# Nanobody variants against ribosome hibernation promoting factor

Target, ribosome hibernation promoting factor from Verrucomicrobiota: MNGQINITGINLELTEALKNYVNEKAAKLFEHNDRIIRANFDLEYIPTKAPEQSFVAKSTIEIAGPNIVLSVTSADLYKSIDELMDKLIRQIRRAHRLEKEKRNHPQDIDIGDDIPKTK

Starting nanobody, numbered sequentially along its chain: QVQLVESGGGLVQAGGSLRLSCAASGRTSSIYLTAWFRQAPGKEREFVAAVFKNGSTHYADSVKGRFTISRDNAKNTVFLQMNSLKPEDTAVYYCAAFTDEVVALAPGSVDYWGQGTQVTVSS

Backbone model:
């Protein structure tokens, strides 16, 4: 169950090589945060867009709590995947650290830098 | 600073349609993702739909196929076209803006809120 990865393609072929590439990169997300339930990746080719916006890599990371979303476009599918994964890993590591801090500092207590958001 | 103003809410019969608008002003170039949340009486605000700066969209499962989010960059306006409305869609709809590239889709992560617009769907 831990490490479940779903890949969907729109207007492109999901080859075994592409699936393996995404799976190998995505496995690192689970190594950095054990609260991740599932990682969903939507890969799309949009031929009517400008070349630098034609390959979309989108993720929805299901974590205990709210989903984390990111979408990256570029002129090359593998570039979009690489950028997506780099940004996700950074955010996943940051989110994991902040979640541990919240458990030690109940939300009723102001912890400084945060400006209260709508509740 | 970013200000968000919603409009387009109202009363509609089940099966009907409404189009909500969210007009953004101020430092709108800082917005990476614009979303709609909704809050029914006695419930917490919940995510409905989002559009990224790059045009990608994301929908809650409960509205997929019925709602369409879109953006008019020239007017800094995001729209929510709501079709096949159900009584369960009755809520105050809030426009929300996120200025971080990687977004947790939760009210606590929203950087700017609109004032909300009421949508009521009658049987």
């Amino acid at each position: 169950m831990n490490g479940q990865i779903n890949i969907t393609g729109i207007n492109l072929e999901l080859t075994e090589a592409l699936k393996n590439y995404v799976n190998e990169k995505a496995a690192k997300l689970f190594e950095h945060n054990d609260r991740i339930i599932r990682a969903n990746f939507d890969l799309e080719y949009i031929p009517t867009k400008a070349p630098e916006q034609s390959f979309v890599a989108k993720s929805t990371i299901e974590i205990a709590g709210p989903n984390i979303v990111l979408s990256v476009t570029s002129a090359d599918l593998y570039k979009s995947i690489d950028e997506l994964m780099d940004k996700l890993i950074r955010q996943i590591r940051r989110a994991h650290r902040l979640e541990k801090e919240k458990r030690n500092h109940p939300q009723d207590i102001d912890i400084g830098d945060d400006i209260p958001k709508t509740k | 600073q970013v200000q968000l103003v919603e409009s387009g809410g109202g009363l509609v019969q089940a099966g009907g349609s409404l189009r909500l608008s969210c007009a953004a002003s101020g430092r709108t170039s800082s917005i990476y993702l614009t979303a709609w949340f909704r809050q029914a009486p006695g419930k917490e605000r919940e995510f409905v739909a989002a559009v990224f700066k790059n045009g990608s969209t994301h929908y809650a499962d409960s509205v997929k196929g019925r709602f369409t989010i879109s953006r008019d960059n020239a007017k800094n306006t995001v729209f929510l076209q709501m079709n096949s409305l159900k009584p369960e869609d009755t809520a105050v709809y809030y426009c929300a803006a996120f200025t971080d590239e990687v977004v947790a889709l939760a009210p606590g992560s929203v950087d700017y809120w609109g004032q909300g617009t009421q949508v009521t769907v009658s049987s």

All structures and binding outcomes here were computed, and none was measured in an experiment.

## V102R and V110E

Replacing V102 with arginine and V110 with glutamate, both in the nanobody's CDR3, was predicted to impair binding severely. The variant could not be placed reliably on the target. In the parent, V102 lay against target L70, K87 and Q91, while V110 had no lasting contact. A long cation may fit poorly beside that leucine and lysine, but either replacement could have been responsible.

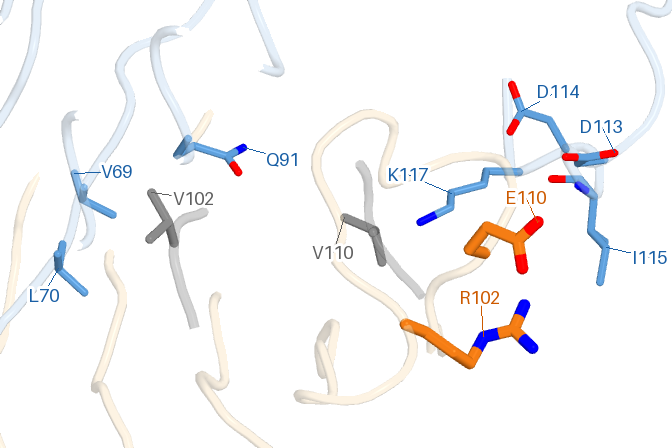
V102R and V110E laid onto the parent's pose near target V69, L70 and Q91, with old side chains gray, new ones orange and target residues blue. Throughout, dashed lines are the polar contacts of just the one model drawn; the description keeps to bonds found in a majority of the models.

## F52Y and S56T

With F52Y and S56T in CDR2, predicted affinity fell sharply, and the binding mode became uncertain. F52 had covered target strand residues V69, L70 and S71, and S56 had hydrogen-bonded to S71. An added hydroxyl or methyl may have crowded this shared patch.

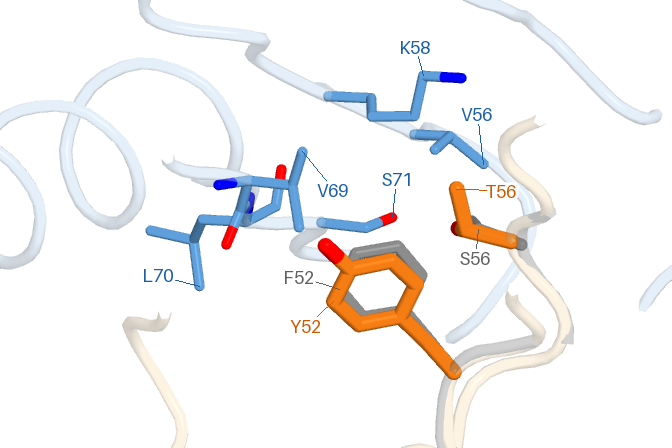
F52Y and S56T laid onto the parent's pose beside target V69, L70 and S71.

## S109W

S109W, in CDR3, was computed to be unfavorable and left no dependable pose. The serine had made no persistent contact with the target, so no lost interaction explained the result.

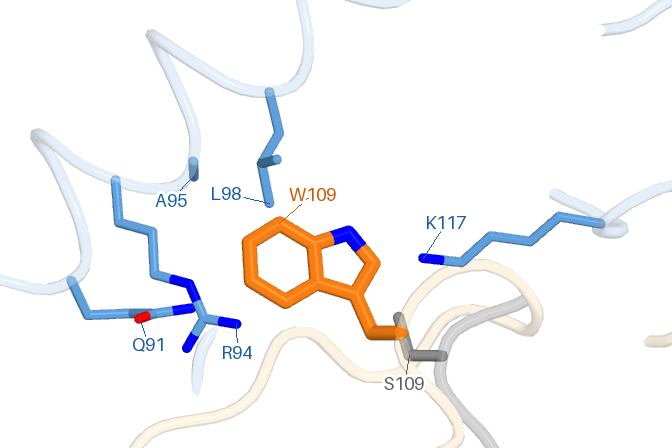
S109W with target Q91, R94, A95 and L98.

## S56Y

S56Y lowered predicted affinity, and the model could not settle on a complex. Tyrosine keeps a hydroxyl but holds it much farther from the backbone, probably too far to reproduce serine's hydrogen bond to target S71.

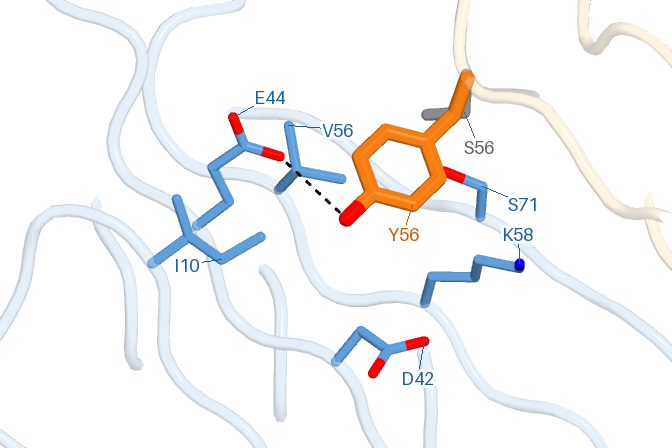
S56Y with target V56, K58 and S71.

## H58F

H58F, in CDR2, was predicted to improve binding. The histidine had rested on target T60 and V69; phenylalanine kept V69 and exchanged T60 for target K58. A nonpolar ring plausibly suits the valine and the aliphatic stem of the lysine better than a polar imidazole does. This variant became the parent.

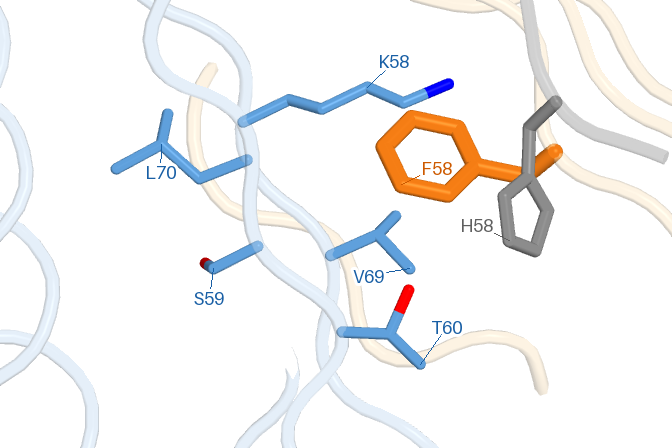
H58F with target K58, T60 and V69.

## N54D

Predicted affinity was lower with N54D in CDR2. Aspartate retained the asparagine's contact with target T73 and one hydrogen bond to S71, but lost a second to the S71 backbone. Trading an amide that can donate hydrogen bonds for a charged acceptor may explain the cost.

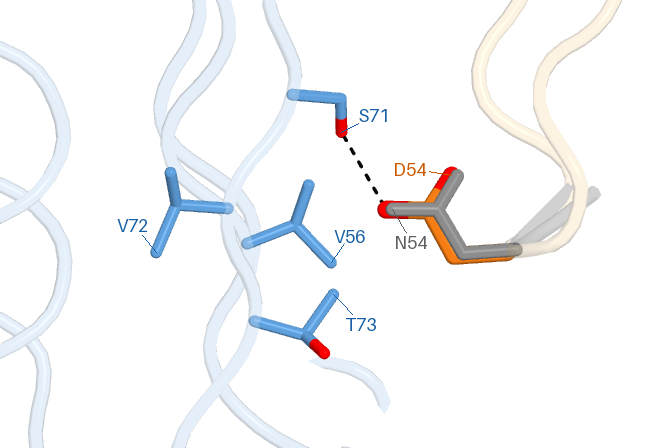
N54D with target S71, V72 and T73.

## V103I, L105Y and Y112D

The CDR3 combination V103I, L105Y and Y112D was computed to be strongly unfavorable, with no trustworthy pose. In the parent, V103 and L105 made backbone-to-backbone hydrogen bonds with target V69 and N67, respectively, and both leaned on V69. Y112 had no regular target contact. Larger side chains may have disturbed the backbone pairing, though the three effects were inseparable.

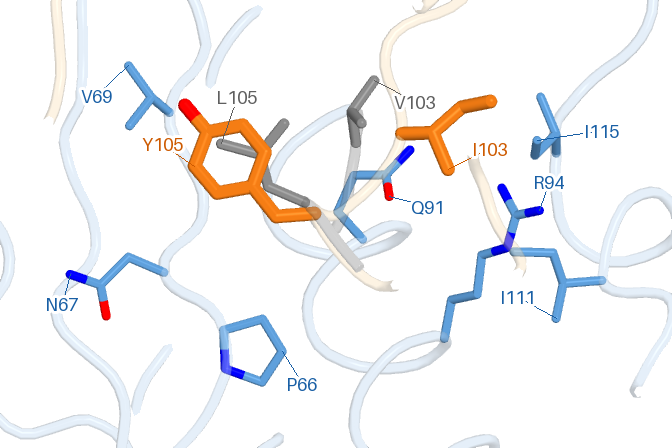
L105Y and V103I with target P66, N67 and V69.

## E101D, D111W and Y112F

Predicted affinity dropped steeply when E101D, D111W and Y112F were combined in CDR3, and the complex was poorly defined. E101 had formed a salt bridge with target K87, D111 had only grazed target K117, and Y112 had not engaged the target. The loss could not be assigned to any one replacement.

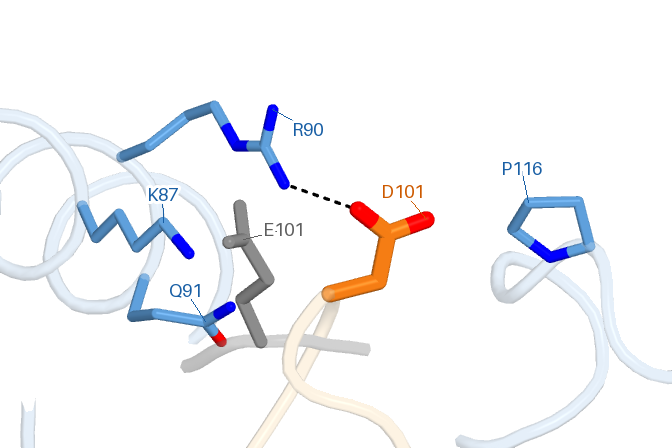
E101D with target K87, R90 and Q91.

## F52W

F52W alone was predicted to impair binding greatly and yielded no convincing placement. Together with the earlier tyrosine variant, this suggested that the surface formed by target V69, L70 and S71 accommodates a phenyl ring with little room to spare.

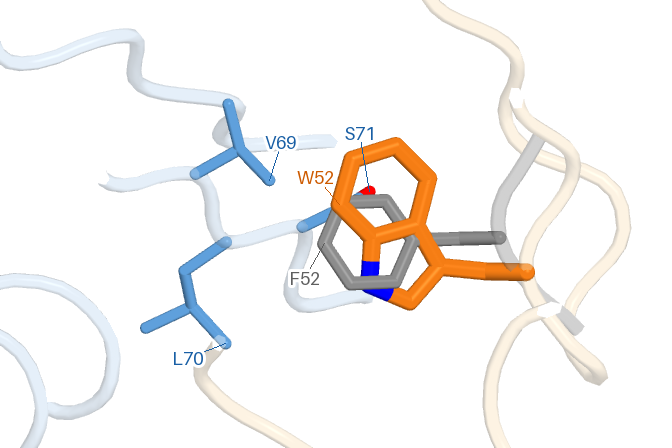
F52W with target V69, L70 and S71.

## E101D and G108D

Predicted affinity rose with E101D and G108D in CDR3, and this variant became the parent. The shorter acid kept both the packing and the salt bridge with target K87, while position 108 had no sustained contact as either residue. The contacts did not account for the gain, but they showed that aspartate could serve at 101.

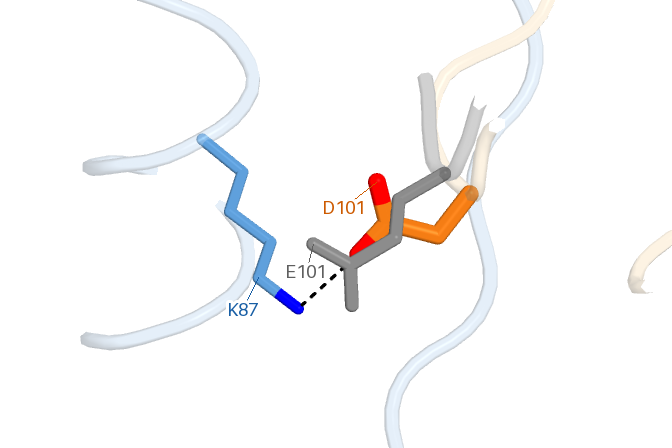
E101D with target K87.

## A106G

A106G, in CDR3, left predicted affinity essentially unchanged, and the parent was retained. Alanine had sat against target P66, which glycine only brushed, so that methyl group apparently contributed little.

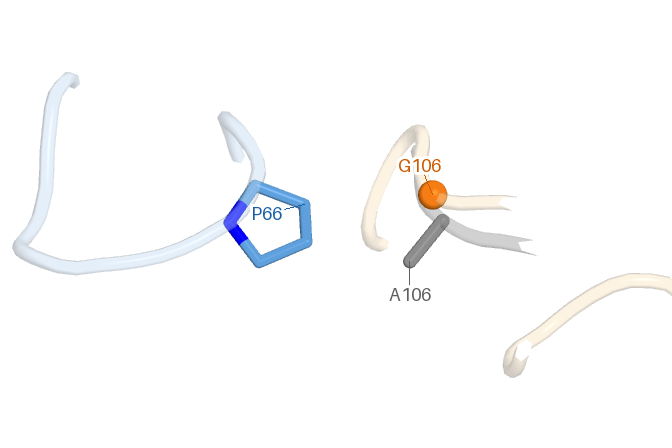
A106G with target P66.

## V103I and L105I

Pairing V103I with L105I was computed to be highly unfavorable. Both backbone hydrogen bonds, to target V69 and N67, survived, and residue 105 still lay against V69, although residue 103 no longer did. That small difference hardly explained so large a loss; side-chain shape may matter here even when the backbone pairing holds.

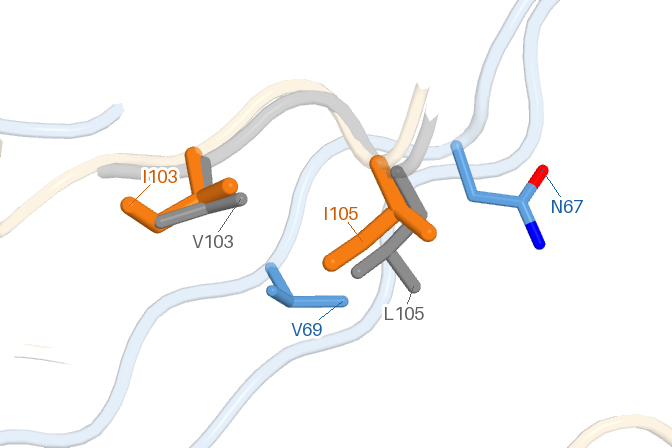
L105I and V103I with target N67 and V69.

## L33M, N54G and S56Y

Predicted affinity was far lower with L33M in CDR1 plus N54G and S56Y, and no reliable pose emerged. L33 had only skimmed target V69, but N54 and S56 had both hydrogen-bonded to S71, with N54 also touching T73. Removing both small polar partners of S71 was a plausible cause.

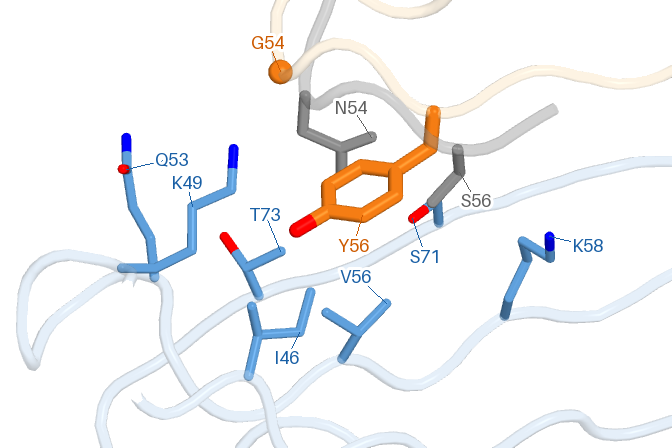
S56Y and N54G with target V56, S71 and T73.

## F58Y, V103Y and L105I

Together, F58Y, V103Y and L105I were predicted to impair binding heavily, leaving the nanobody's placement in doubt. All three parent residues had contacted target V69, so its surroundings were probably disrupted, though no single replacement could be blamed.

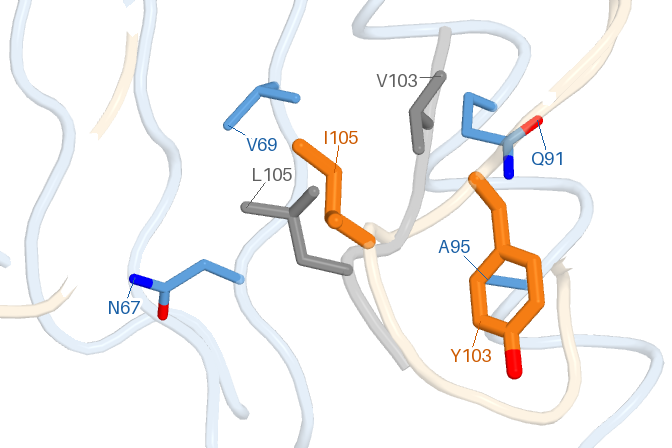
V103Y and L105I laid onto the parent's pose near target N67, V69 and Q91.

## N54Y

N54Y brought predicted affinity down. The hydrogen bond to target S71 and the contact with T73 disappeared, leaving only glancing contacts with target K49 and Q53. The ring seemed too large to take over the amide's role.

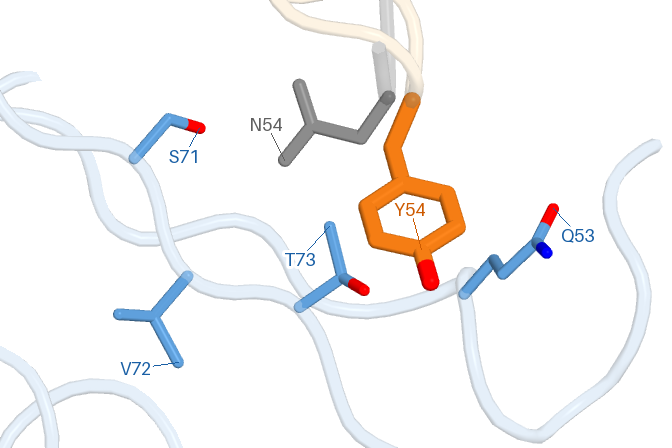
N54Y with target Q53, S71 and T73.

## F58M and V103I

F58M with V103I was computed to be unfavorable. Methionine touched target T60 and V69, as histidine had, and gave up target K58. I103 kept the backbone bond and packing with V69, and the nanobody's A104 gained contact with target P66. Losing the ring may have mattered, but V103I had also appeared only in variants with lower predicted affinity.

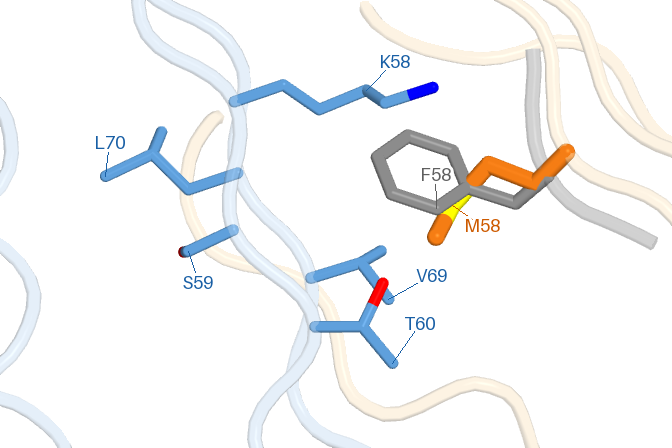
F58M with target K58, T60 and V69.

## S29F, D101E and A106G

With S29F in CDR1, the reversion D101E and A106G, predicted affinity was higher, and these replacements were carried forward. Position 29 made no stable target contact before or after, and glutamate maintained the salt bridge to target K87. G106 drew back from target P66, and V103 lost its packing against target V69. Nothing in these contacts explained the improvement, and A106G alone had been neutral.

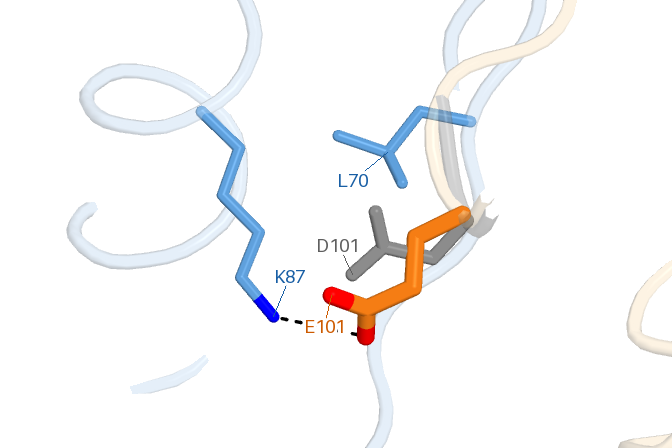
D101E with target L70 and K87.

## F58I and E101I

Introducing F58I and E101I reduced predicted affinity. I58 kept target V69 but lost target K58, while I101 still lay against target K87 but could form no salt bridge. V103 regained its packing with V69, evidently without compensating. Either the missing ring or the missing charge could have been costly.

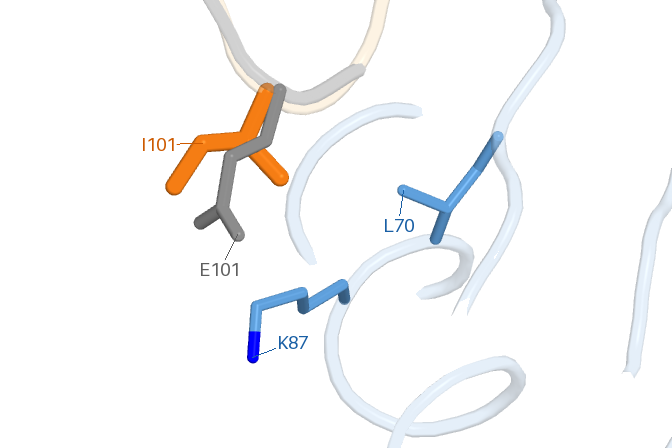
E101I with target L70 and K87.

## The final design

The best design was the parent made with S29F, D101E and A106G. It differed from the start by S29F, H58F, A106G and G108D, with position 101 back at glutamate. Its predicted affinity was far higher than the starting nanobody's, and its interface was modelled with confidence.

Final sequence: QVQLVESGGGLVQAGGSLRLSCAASGRTFSIYLTAWFRQAPGKEREFVAAVFKNGSTFYADSVKGRFTISRDNAKNTVFLQMNSLKPEDTAVYYCAAFTDEVVALGPDSVDYWGQGTQVTVSS

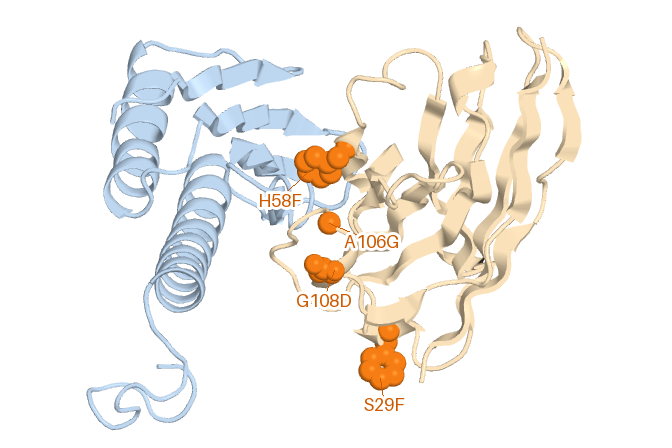
The whole final complex, with the target pale blue, the nanobody pale orange and side chains that differ from the start as orange spheres.

## What this target wants from a binder

The predictions favored a nanobody gripping the target strand around V69 to S71 with both CDR2 and CDR3. In CDR2, that meant phenylalanine at 52, the small polar N54 and S56 hydrogen-bonding to target S71, and a backbone bond from T57 to target K58. Phenylalanine at 58, against target K58 and V69, was the only replacement predicted to help when tested alone.

In CDR3, the favored designs had an acid at 101, either glutamate or aspartate, paired with target K87, and a compact valine at 102 against target L70, K87 and Q91. V103 and L105 supplied backbone bonds to target V69 and N67. Position 106 tolerated alanine or glycine, while any benefit from F29 or D108 remained unexplained.

The predictions argued against larger rings at 52, tyrosine at 54 or 56, aspartate at 54 and tryptophan at 109. Every variant altering 102, 103 or 105 also had lower predicted affinity, though always with other replacements present, so these residues were best left alone.